User: The target is glutaredoxin from Trypanosoma: MSQLSSMLGTHKAVMFSWVSCPYCVRAEKLLRPMTNDFKIYHVDQMSEGEALRKEIYEKYQHETVPAIFINGKFVGGCSDVEQLDCEGRLAPLLA

The starting binder is an antibody Fv: VH: EVKLEESGGGLVQPGGSMKLSCAASGFTLSTSQVDWVRQSPEKGLEWVAEIRKGSKKAAIHYAESVKGRFTVSRDDSKSSVYLQMNSLRAEDTGIYYCSGQYYYYWGQGTLVTVSA VL: QVVLTQSPGIMSASPGEKVTITCSASSSVGFIYWFQQKPGTSPKLWIYSTSNLLSGVPARFRGSGSGTSYSLTISRMEAEDAATYYCQQISDTLSTFGGGTKLEIK

This is the structural model for those sequences.
Amino acid sequence: MSQLSSMLGTHKAVMFSWVSCPYCVRAEKLLRPMTNDFKIYHVDQMSEGEALRKEIYEKYQHETVPAIFINGKFVGGCSDVEQLDCEGRLAPLLA
Amino acid sequence: EVKLEESGGGLVQPGGSMKLSCAASGFTLSTSQVDWVRQSPEKGLEWVAEIRKGSKKAAIHYAESVKGRFTVSRDDSKSSVYLQMNSLRAEDTGIYYCSGQYYYYWGQGTLVTVSA
Amino acid sequence: QVVLTQSPGIMSASPGEKVTITCSASSSVGFIYWFQQKPGTSPKLWIYSTSNLLSGVPARFRGSGSGTSYSLTISRMEAEDAATYYCQQISDTLSTFGGGTKLEIK
Repeated sequence: MSQLSSMLGTHKAVMFSWVSCPYCVRAEKLLRPMTNDFKIYHVDQMSEGEALRKEIYEKYQHETVPAIFINGKFVGGCSDVEQLDCEGRLAPLLA
Repeated sequence: EVKLEESGGGLVQPGGSMKLSCAASGFTLSTSQVDWVRQSPEKGLEWVAEIRKGSKKAAIHYAESVKGRFTVSRDDSKSSVYLQMNSLRAEDTGIYYCSGQYYYYWGQGTLVTVSA
Repeated sequence: QVVLTQSPGIMSASPGEKVTITCSASSSVGFIYWFQQKPGTSPKLWIYSTSNLLSGVPARFRGSGSGTSYSLTISRMEAEDAATYYCQQISDTLSTFGGGTKLEIK
């Protein structure tokens, strides 16, 4: 079992981010009011952070932050969760 | 440790051209997102341009004051970002910084002086 | 585009005084970043997402606000806090900085 796989199983929503990334800030401000079961990993502050981002890129073709997972499934970045919310589809995933 | 270093500044006449470089070391991802920010006594800090990995066109943006005259580019094999400045004007004078990982890291700046 | 207006442009404070610097936006923004810059050095990211202090920033600093009104507060001024402070907003396609506030020690 990869480290990524075990991290994804710990919380309903999991986000991999850089501390100062404004898209990560936007995604957090959207998601945090909607669920208490939300974990953020600041991969720019973690020794294993580059390895995690490489695995995400290899598996999901997503090389940027944020990288967002809900119920263990890859959702995408900030614009992807904002789109789901705009369509009324985000809240049902987090319920 | 992450380090950003700007180079290529100097004196140039109005209408001239100049190319700035931003070299990154310490992390391979330090050039995945870079901003150019300039500073002058009259205007303080002024955002100039952004380049980041992502969708090709949506990953590059310019301040209106430089659009059409400045071009940002990236060479991942050299861990570097460049700012090509054309049709320079006196108002482009300032210290040019490169800043990475959304303003977490900053270089020391390089001075560009546009004067007759 | 969003215009950020900082107030005051320049101020002095004695050691131990409470300092408040404001940043007003011409239209609503979701959050603000703050930078500290000392003469002859590059800007340093100081506060992100309105209220989150960067590692190494002293606990006497506080960021707050929402909508169009934001502030940076120092609970007790120290000599090392003398610097110029800039606020910043960031959108998808551009960013703007405030004009800066020069904070001097008395």

Where do they meet?

Reply: The Fv sits over the target's Trp18 to Cys21 loop and the following helix, including Pro22, Tyr23, Val25, Arg26 and Lys29. CDR-H3 lies along the loop, while CDR-L1 and CDR-L3 face the helix. H: and L: mark the binder's heavy and light chains, target residues have no prefix, and each chain is numbered sequentially. All structures are computed, and every effect reflects a model's assessment of the interface, not a measurement.

User: What does H:Ser32→Asp/L:Gly30→Leu do?

Reply: This candidate is a better predicted binder and becomes the running best. In CDR-H1, the serine only grazes Trp18, whereas aspartate rests against it and forms a salt bridge with Arg53. In CDR-L1, the glycine hardly reaches Lys29, while leucine lies against Arg26. Charge pairing and added surface could both help, but their shares are not separated here.

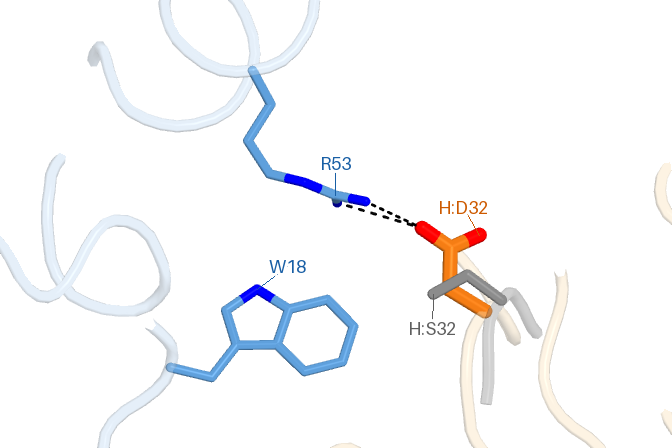
H:Ser32→Asp, with the old side chain gray, the new one orange, and target Trp18 and Arg53 blue. Throughout, dashed lines are the polar contacts of just the one model drawn; the description keeps to bonds found in a majority of the models.

User: From there, what about H:Asp32→Met/L:Leu30→Ile?

Reply: Predicted binding is much weaker. The Fv cannot be placed reliably, so its new contacts are unknown. Methionine has no charge to pair with Arg53, and isoleucine may fit Arg26 differently, but neither mutation can be singled out.

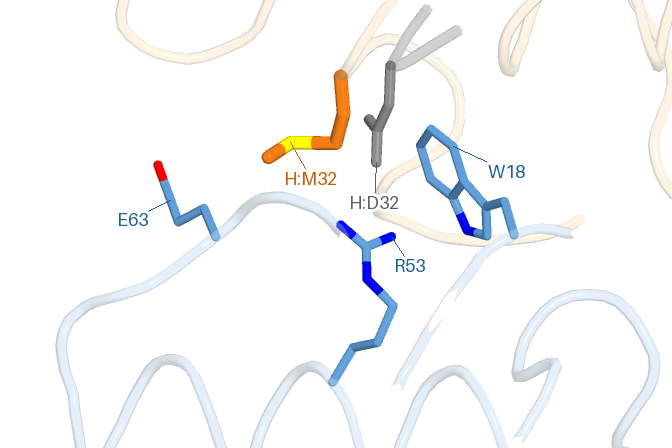
H:Asp32→Met with target Trp18, Arg53 and Glu63.

User: How does L:Phe31→Val fare?

Reply: It is predicted to bind far worse. This CDR-L1 phenylalanine covers Pro22, Val25 and Lys29 along the helix. Valine yields no trustworthy pose and is probably too small to span that surface.

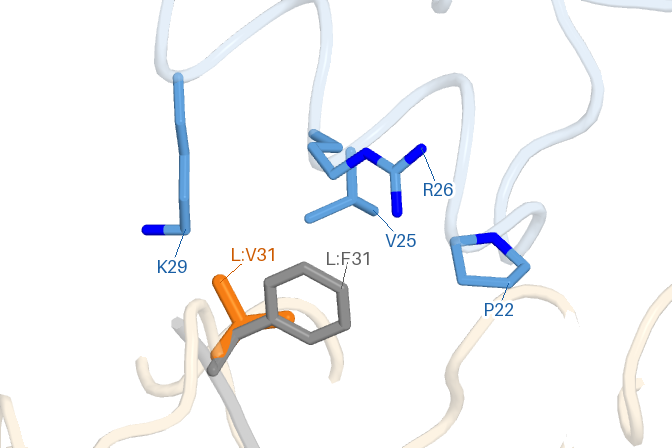
L:Phe31→Val overlaid on the earlier pose, with target Pro22, Val25, Arg26 and Lys29.

User: And H:Tyr102→Asn/L:Phe31→Trp?

Reply: The predicted effect is strongly negative, with no dependable pose. H:Tyr102 in CDR-H3 normally nestles among Trp18, Cys21, Pro22 and Tyr23. Asparagine would offer much less surface, and tryptophan might crowd the helix; either or both could be responsible.

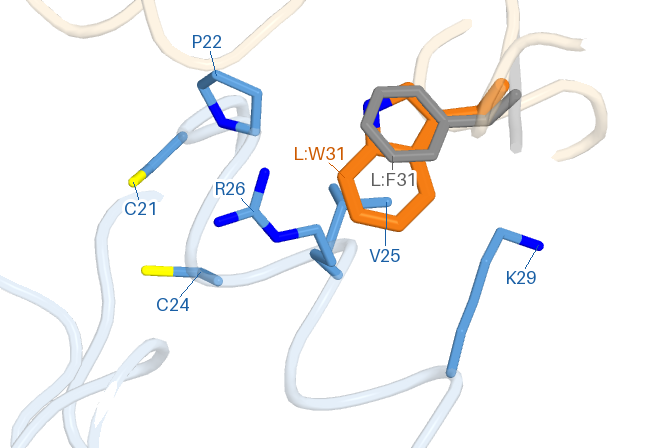
L:Phe31→Trp overlaid on the earlier pose, with target residues including Pro22, Val25 and Lys29.

User: What happens with H:Asp32→Gly alone?

Reply: It is a much poorer predicted binder. Glycine gives up both the Trp18 packing and the Arg53 salt bridge, and H:Tyr104 stops packing against Gln45. Since L:Leu30 is retained, this shows that the aspartate matters in its own right.

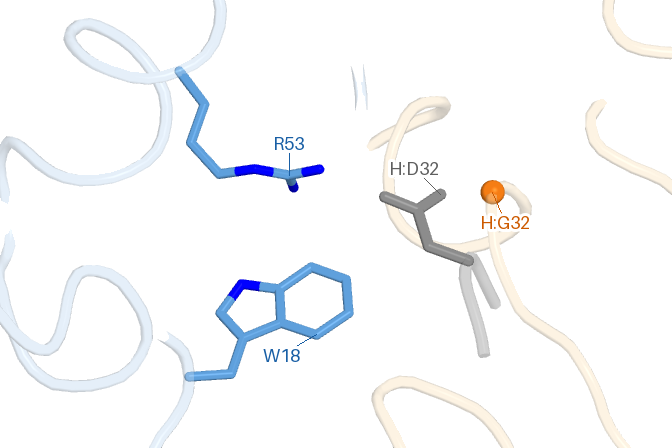
H:Asp32→Gly with target Trp18 and Arg53.

User: What about H:Ser55→Gly?

Reply: Predicted binding is essentially unchanged, so the mutation is not kept. The CDR-H2 serine skims Gln61 and Glu63. Glycine makes a backbone hydrogen bond to Glu63, but H:Arg52 loses its bond to Tyr23, perhaps cancelling the gain.

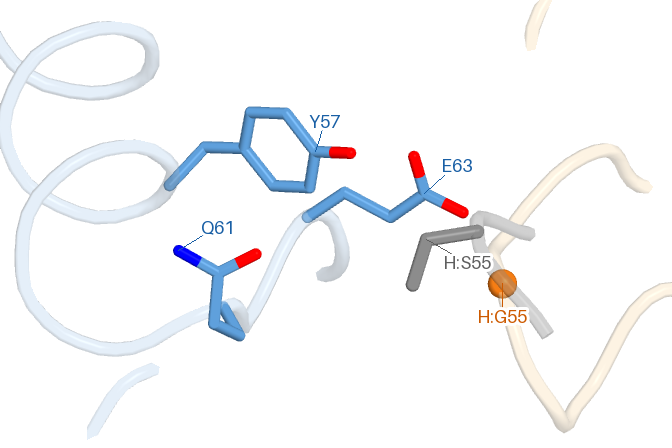
H:Ser55→Gly with target Tyr57, Gln61 and Glu63.

User: What is the effect of L:Tyr33→Gln?

Reply: It is predicted to diminish binding sharply. The CDR-L1 tyrosine leans on Ser20 and hydrogen-bonds to its backbone. Glutamine can form hydrogen bonds too, but may lack the ring's rigid reach; the pose is too uncertain to confirm this.

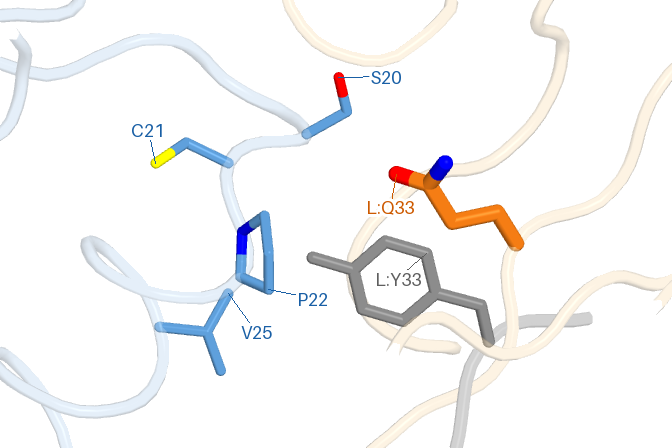
L:Tyr33→Gln with target Ser20, Cys21, Pro22 and Val25.

User: And H:Leu29→Met?

Reply: This candidate is predicted to bind about as well as the running best, which stays. The CDR-H1 leucine brushes Glu50, while methionine settles against Arg53. That extra packing apparently adds little.

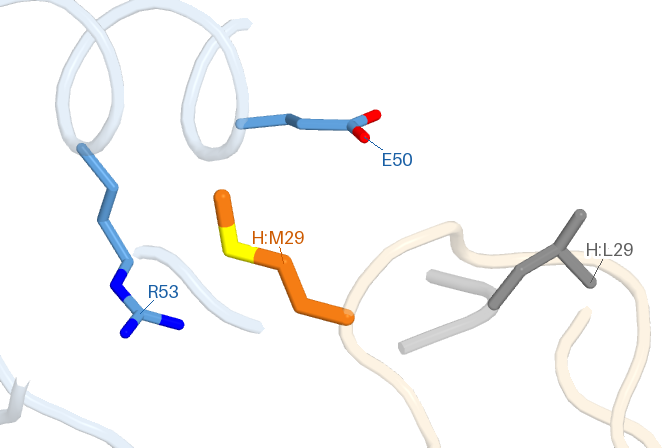
H:Leu29→Met with target Glu50 and Arg53, the old binder overlaid on the new pose.

User: How about L:Phe31→Tyr?

Reply: Predicted binding is weaker. The ring keeps Pro22 but leaves Val25 and Lys29, while H:Arg52 loses Tyr23 and L:Leu30 loses Arg26. New contacts from H:Phe27 to Met46 and Ser47, and from H:Tyr105 to the Asp44 backbone, do not compensate. The added hydroxyl seems to disturb the ring's fit on the helix.

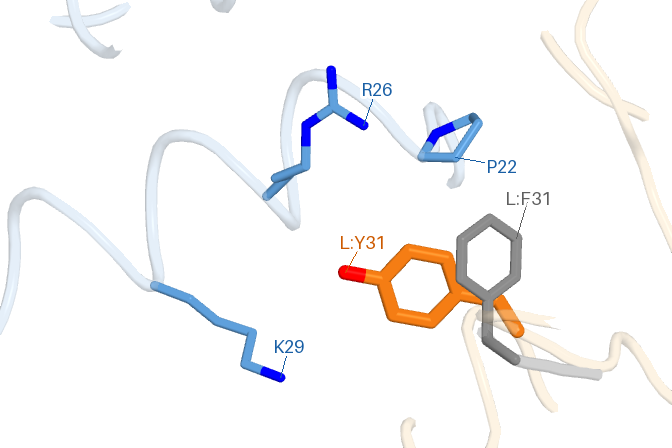
L:Phe31→Tyr with target Pro22, Arg26 and Lys29, the old binder overlaid on the new pose.

User: What does H:Arg52→Met do?

Reply: The predicted effect is negative. The CDR-H2 arginine lies against Tyr23 and hydrogen-bonds to it, whereas methionine makes no lasting target contact. A long side chain without the polar tip appears insufficient.

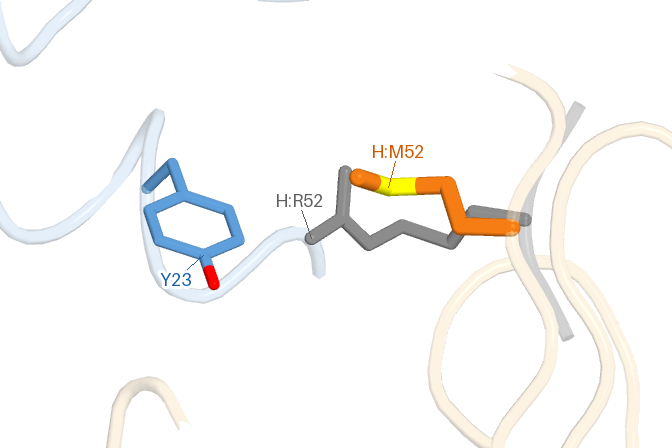
H:Arg52→Met with target Tyr23.

User: What about L:Tyr33→His?

Reply: It is predicted to bind worse. Histidine preserves both the Ser20 packing and the bond to its backbone, which may explain why it costs less than glutamine. Elsewhere, H:Tyr102 gains packing on Ser20, but H:Arg52 loses Tyr23 and L:Phe31 loses Lys29. The shorter ring may force its neighbors to adjust.

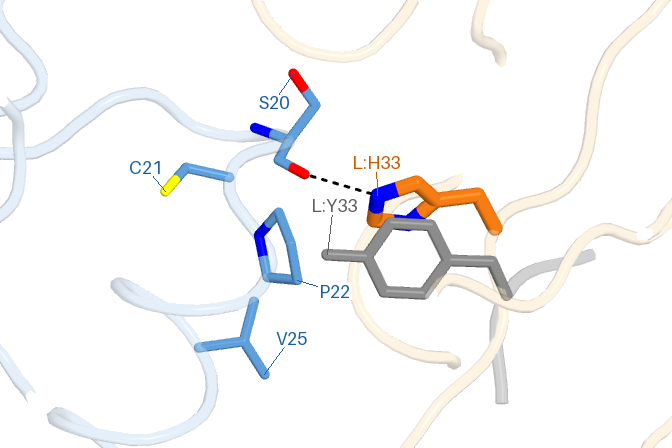
L:Tyr33→His with target Ser20, Cys21, Pro22 and Val25.

User: And H:Tyr104→Glu?

Reply: This is a far poorer predicted binder. The CDR-H3 tyrosine covers Val19 and Gln45 and hydrogen-bonds to the latter. Glutamate loses those contacts and brings a negative charge near Asp44, where repulsion is likely. A new contact between H:Leu29 and Trp18 does not rescue it.

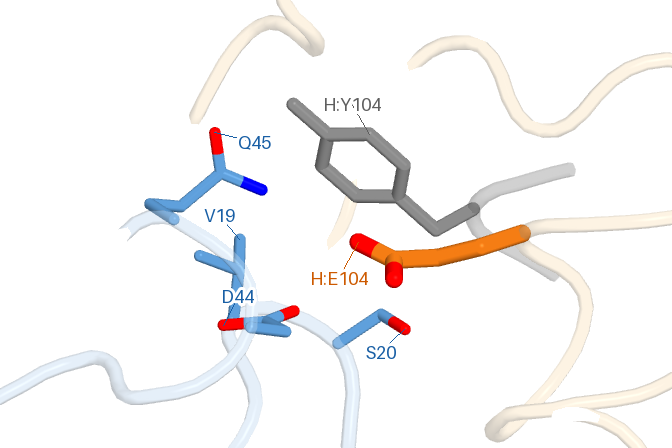
H:Tyr104→Glu with target Val19, Ser20, Asp44 and Gln45.

User: How does L:Phe31→Tyr/L:Ser49→Glu fare?

Reply: Predicted binding is much weaker, and the Fv shifts on the target. The tyrosine keeps Val25 but trades Pro22 and Lys29 for packing and a hydrogen bond with Glu28. In CDR-L2, the serine touches Val25, whereas glutamate hydrogen-bonds to His42 and sits near the like-charged Glu28. Some contacts form elsewhere, but the bonds from H:Arg52 to Tyr23 and H:Gln101 to Ser20 disappear. The drop exceeds that of L:Phe31→Tyr alone, suggesting that glutamate adds a penalty, possibly through repulsion.

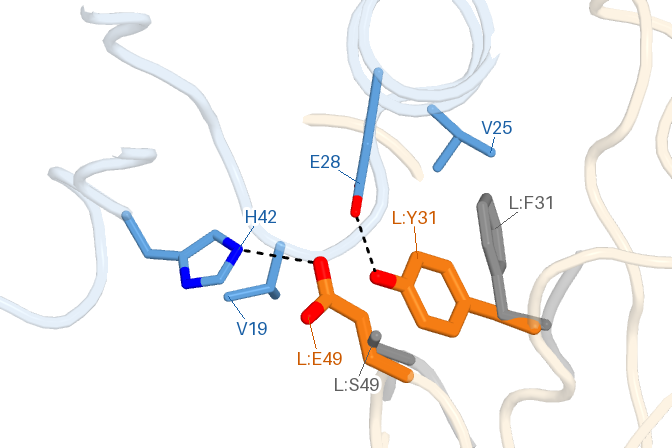
L:Phe31→Tyr/L:Ser49→Glu with target Val19, Val25, Glu28 and His42, the old binder overlaid on the new pose.

User: What happens with H:Gln101→Arg?

Reply: It is predicted to boost binding, and this candidate becomes the running best. Arginine keeps the CDR-H3 glutamine's Trp18 packing and backbone hydrogen bond to Ser20, then adds contact with Asp44 and a salt bridge to Glu50. Reaching these acidic residues seems to outweigh the nearby positive charge of Arg53.

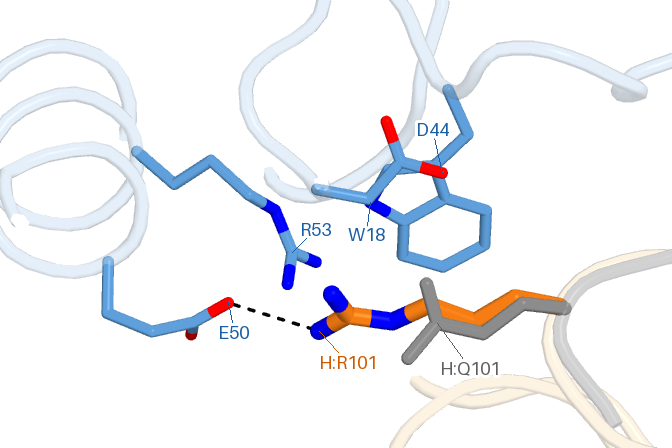
H:Gln101→Arg with target Trp18, Asp44, Glu50 and Arg53.

User: From there, what about L:Leu54→Thr?

Reply: The predicted effect is strongly negative. The CDR-L2 leucine has only a glancing contact with Val19, and threonine has no steady one, which hardly explains so large a drop. The cause may be indirect: H:Tyr102 leaves Tyr23, L:Leu30 leaves Arg26, and H:Tyr104 loses its Gln45 hydrogen bond, although H:Tyr105 gains bonds to Gln45 and the Asp44 backbone.

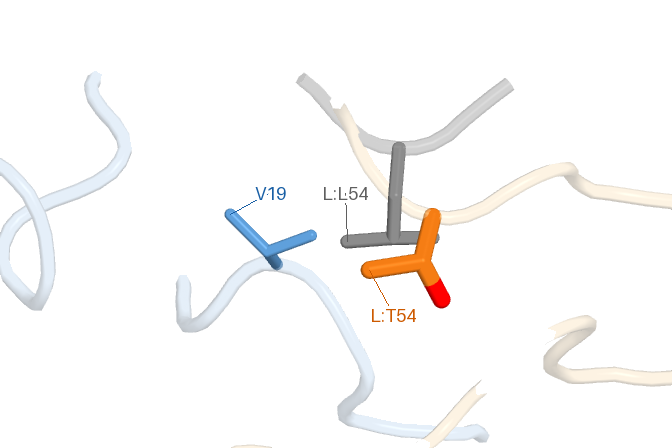
L:Leu54→Thr with target Val19.

User: And L:Tyr33→Ser?

Reply: It is predicted to bind much worse. Serine scarcely reaches Ser20 and loses the tyrosine's hydrogen bond. H:Arg101 and H:Tyr102 also lose their backbone bonds to Ser20, despite some new packing elsewhere. Together with glutamine and histidine, this suggests that tyrosine's ring and length both help seat the target loop.

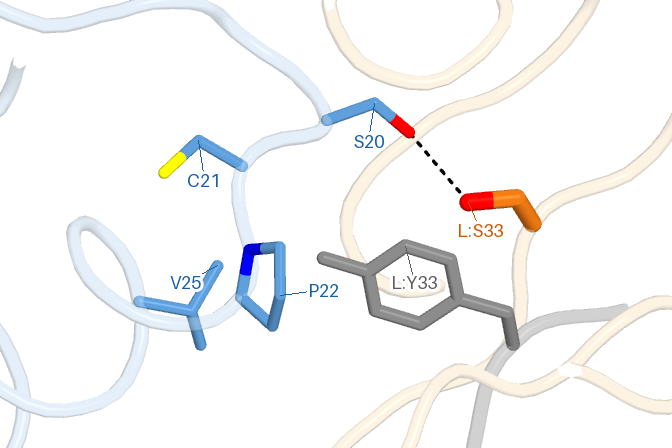
L:Tyr33→Ser with target Ser20, Cys21, Pro22 and Val25.

User: What does H:Gln33→Phe do?

Reply: It is predicted to diminish binding greatly. Both side chains rest on Trp18 from CDR-H1, so that contact does not explain the result. Among other rearrangements, L:Phe31 trades Val25 for Tyr23, H:Tyr102 loses Tyr23, and L:Leu30 loses Arg26. The bulkier ring may unsettle the wider fit.

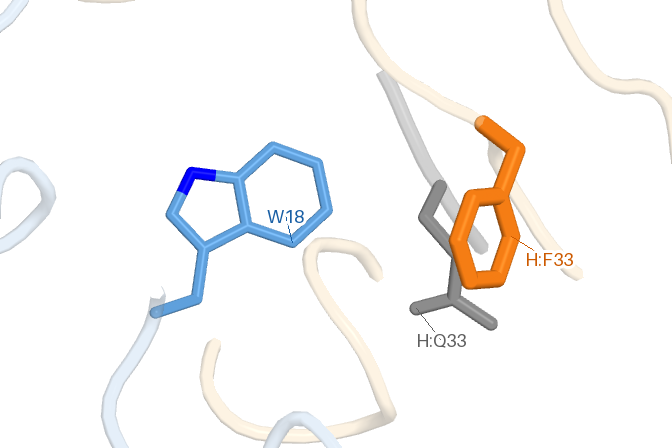
H:Gln33→Phe with target Trp18.

User: How about H:Tyr102→Phe/H:Tyr104→Trp?

Reply: This candidate is a poorer predicted binder. Phenylalanine retains the contacts of H:Tyr102, while tryptophan still covers Val19 and Gln45 but lacks the hydrogen bond to Gln45. That missing bond is a plausible cause, though neither mutation is tested alone.

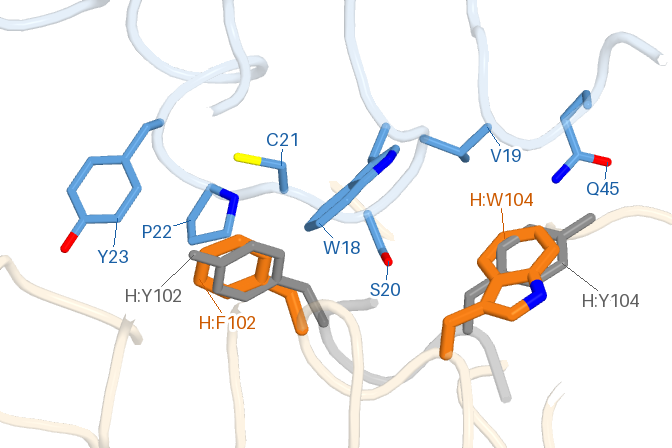
H:Tyr102→Phe/H:Tyr104→Trp with target Trp18 through Tyr23 and Gln45.

User: Which design is best overall?

Reply: The one carrying H:Ser32→Asp/H:Gln101→Arg/L:Gly30→Leu, which is predicted to bind far better than the start and has a confidently modelled interface. Its sequence is: VH: EVKLEESGGGLVQPGGSMKLSCAASGFTLSTDQVDWVRQSPEKGLEWVAEIRKGSKKAAIHYAESVKGRFTVSRDDSKSSVYLQMNSLRAEDTGIYYCSGRYYYYWGQGTLVTVSA VL: QVVLTQSPGIMSASPGEKVTITCSASSSVLFIYWFQQKPGTSPKLWIYSTSNLLSGVPARFRGSGSGTSYSLTISRMEAEDAATYYCQQISDTLSTFGGGTKLEIK

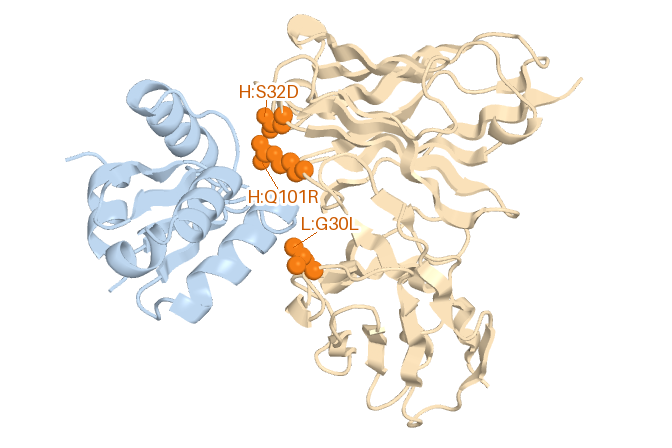
The final complex, with the target pale blue, the binder pale orange, and side chains that differ from the start as orange spheres.

User: What does this target want from a binder?

Reply: The predictions favor closely fitted aromatic rings at the center. H:Tyr102 spans Trp18 and Cys21 to Tyr23, L:Tyr33 holds the Ser20 backbone, and H:Tyr104 covers Val19 while hydrogen-bonding to Gln45. On the helix, L:Phe31 does better than either valine or tyrosine.

Around that center, they favor complementary charges: H:Asp32 for Arg53 and H:Arg101 for Glu50, with L:Asp92 also pairing with Arg26. H:Arg52 supplies a polar tip for Tyr23. L:Leu30 adds packing on Arg26, though its own contribution is not isolated.

They disfavor acidic side chains near Asp44 and probably Glu28, smaller replacements for the central rings, phenylalanine in place of H:Gln33, and threonine in place of the seemingly peripheral L:Leu54. Overall, the predictions favor reaching the surrounding charged residues while preserving the ring packing and the hydrogen bonds to Ser20.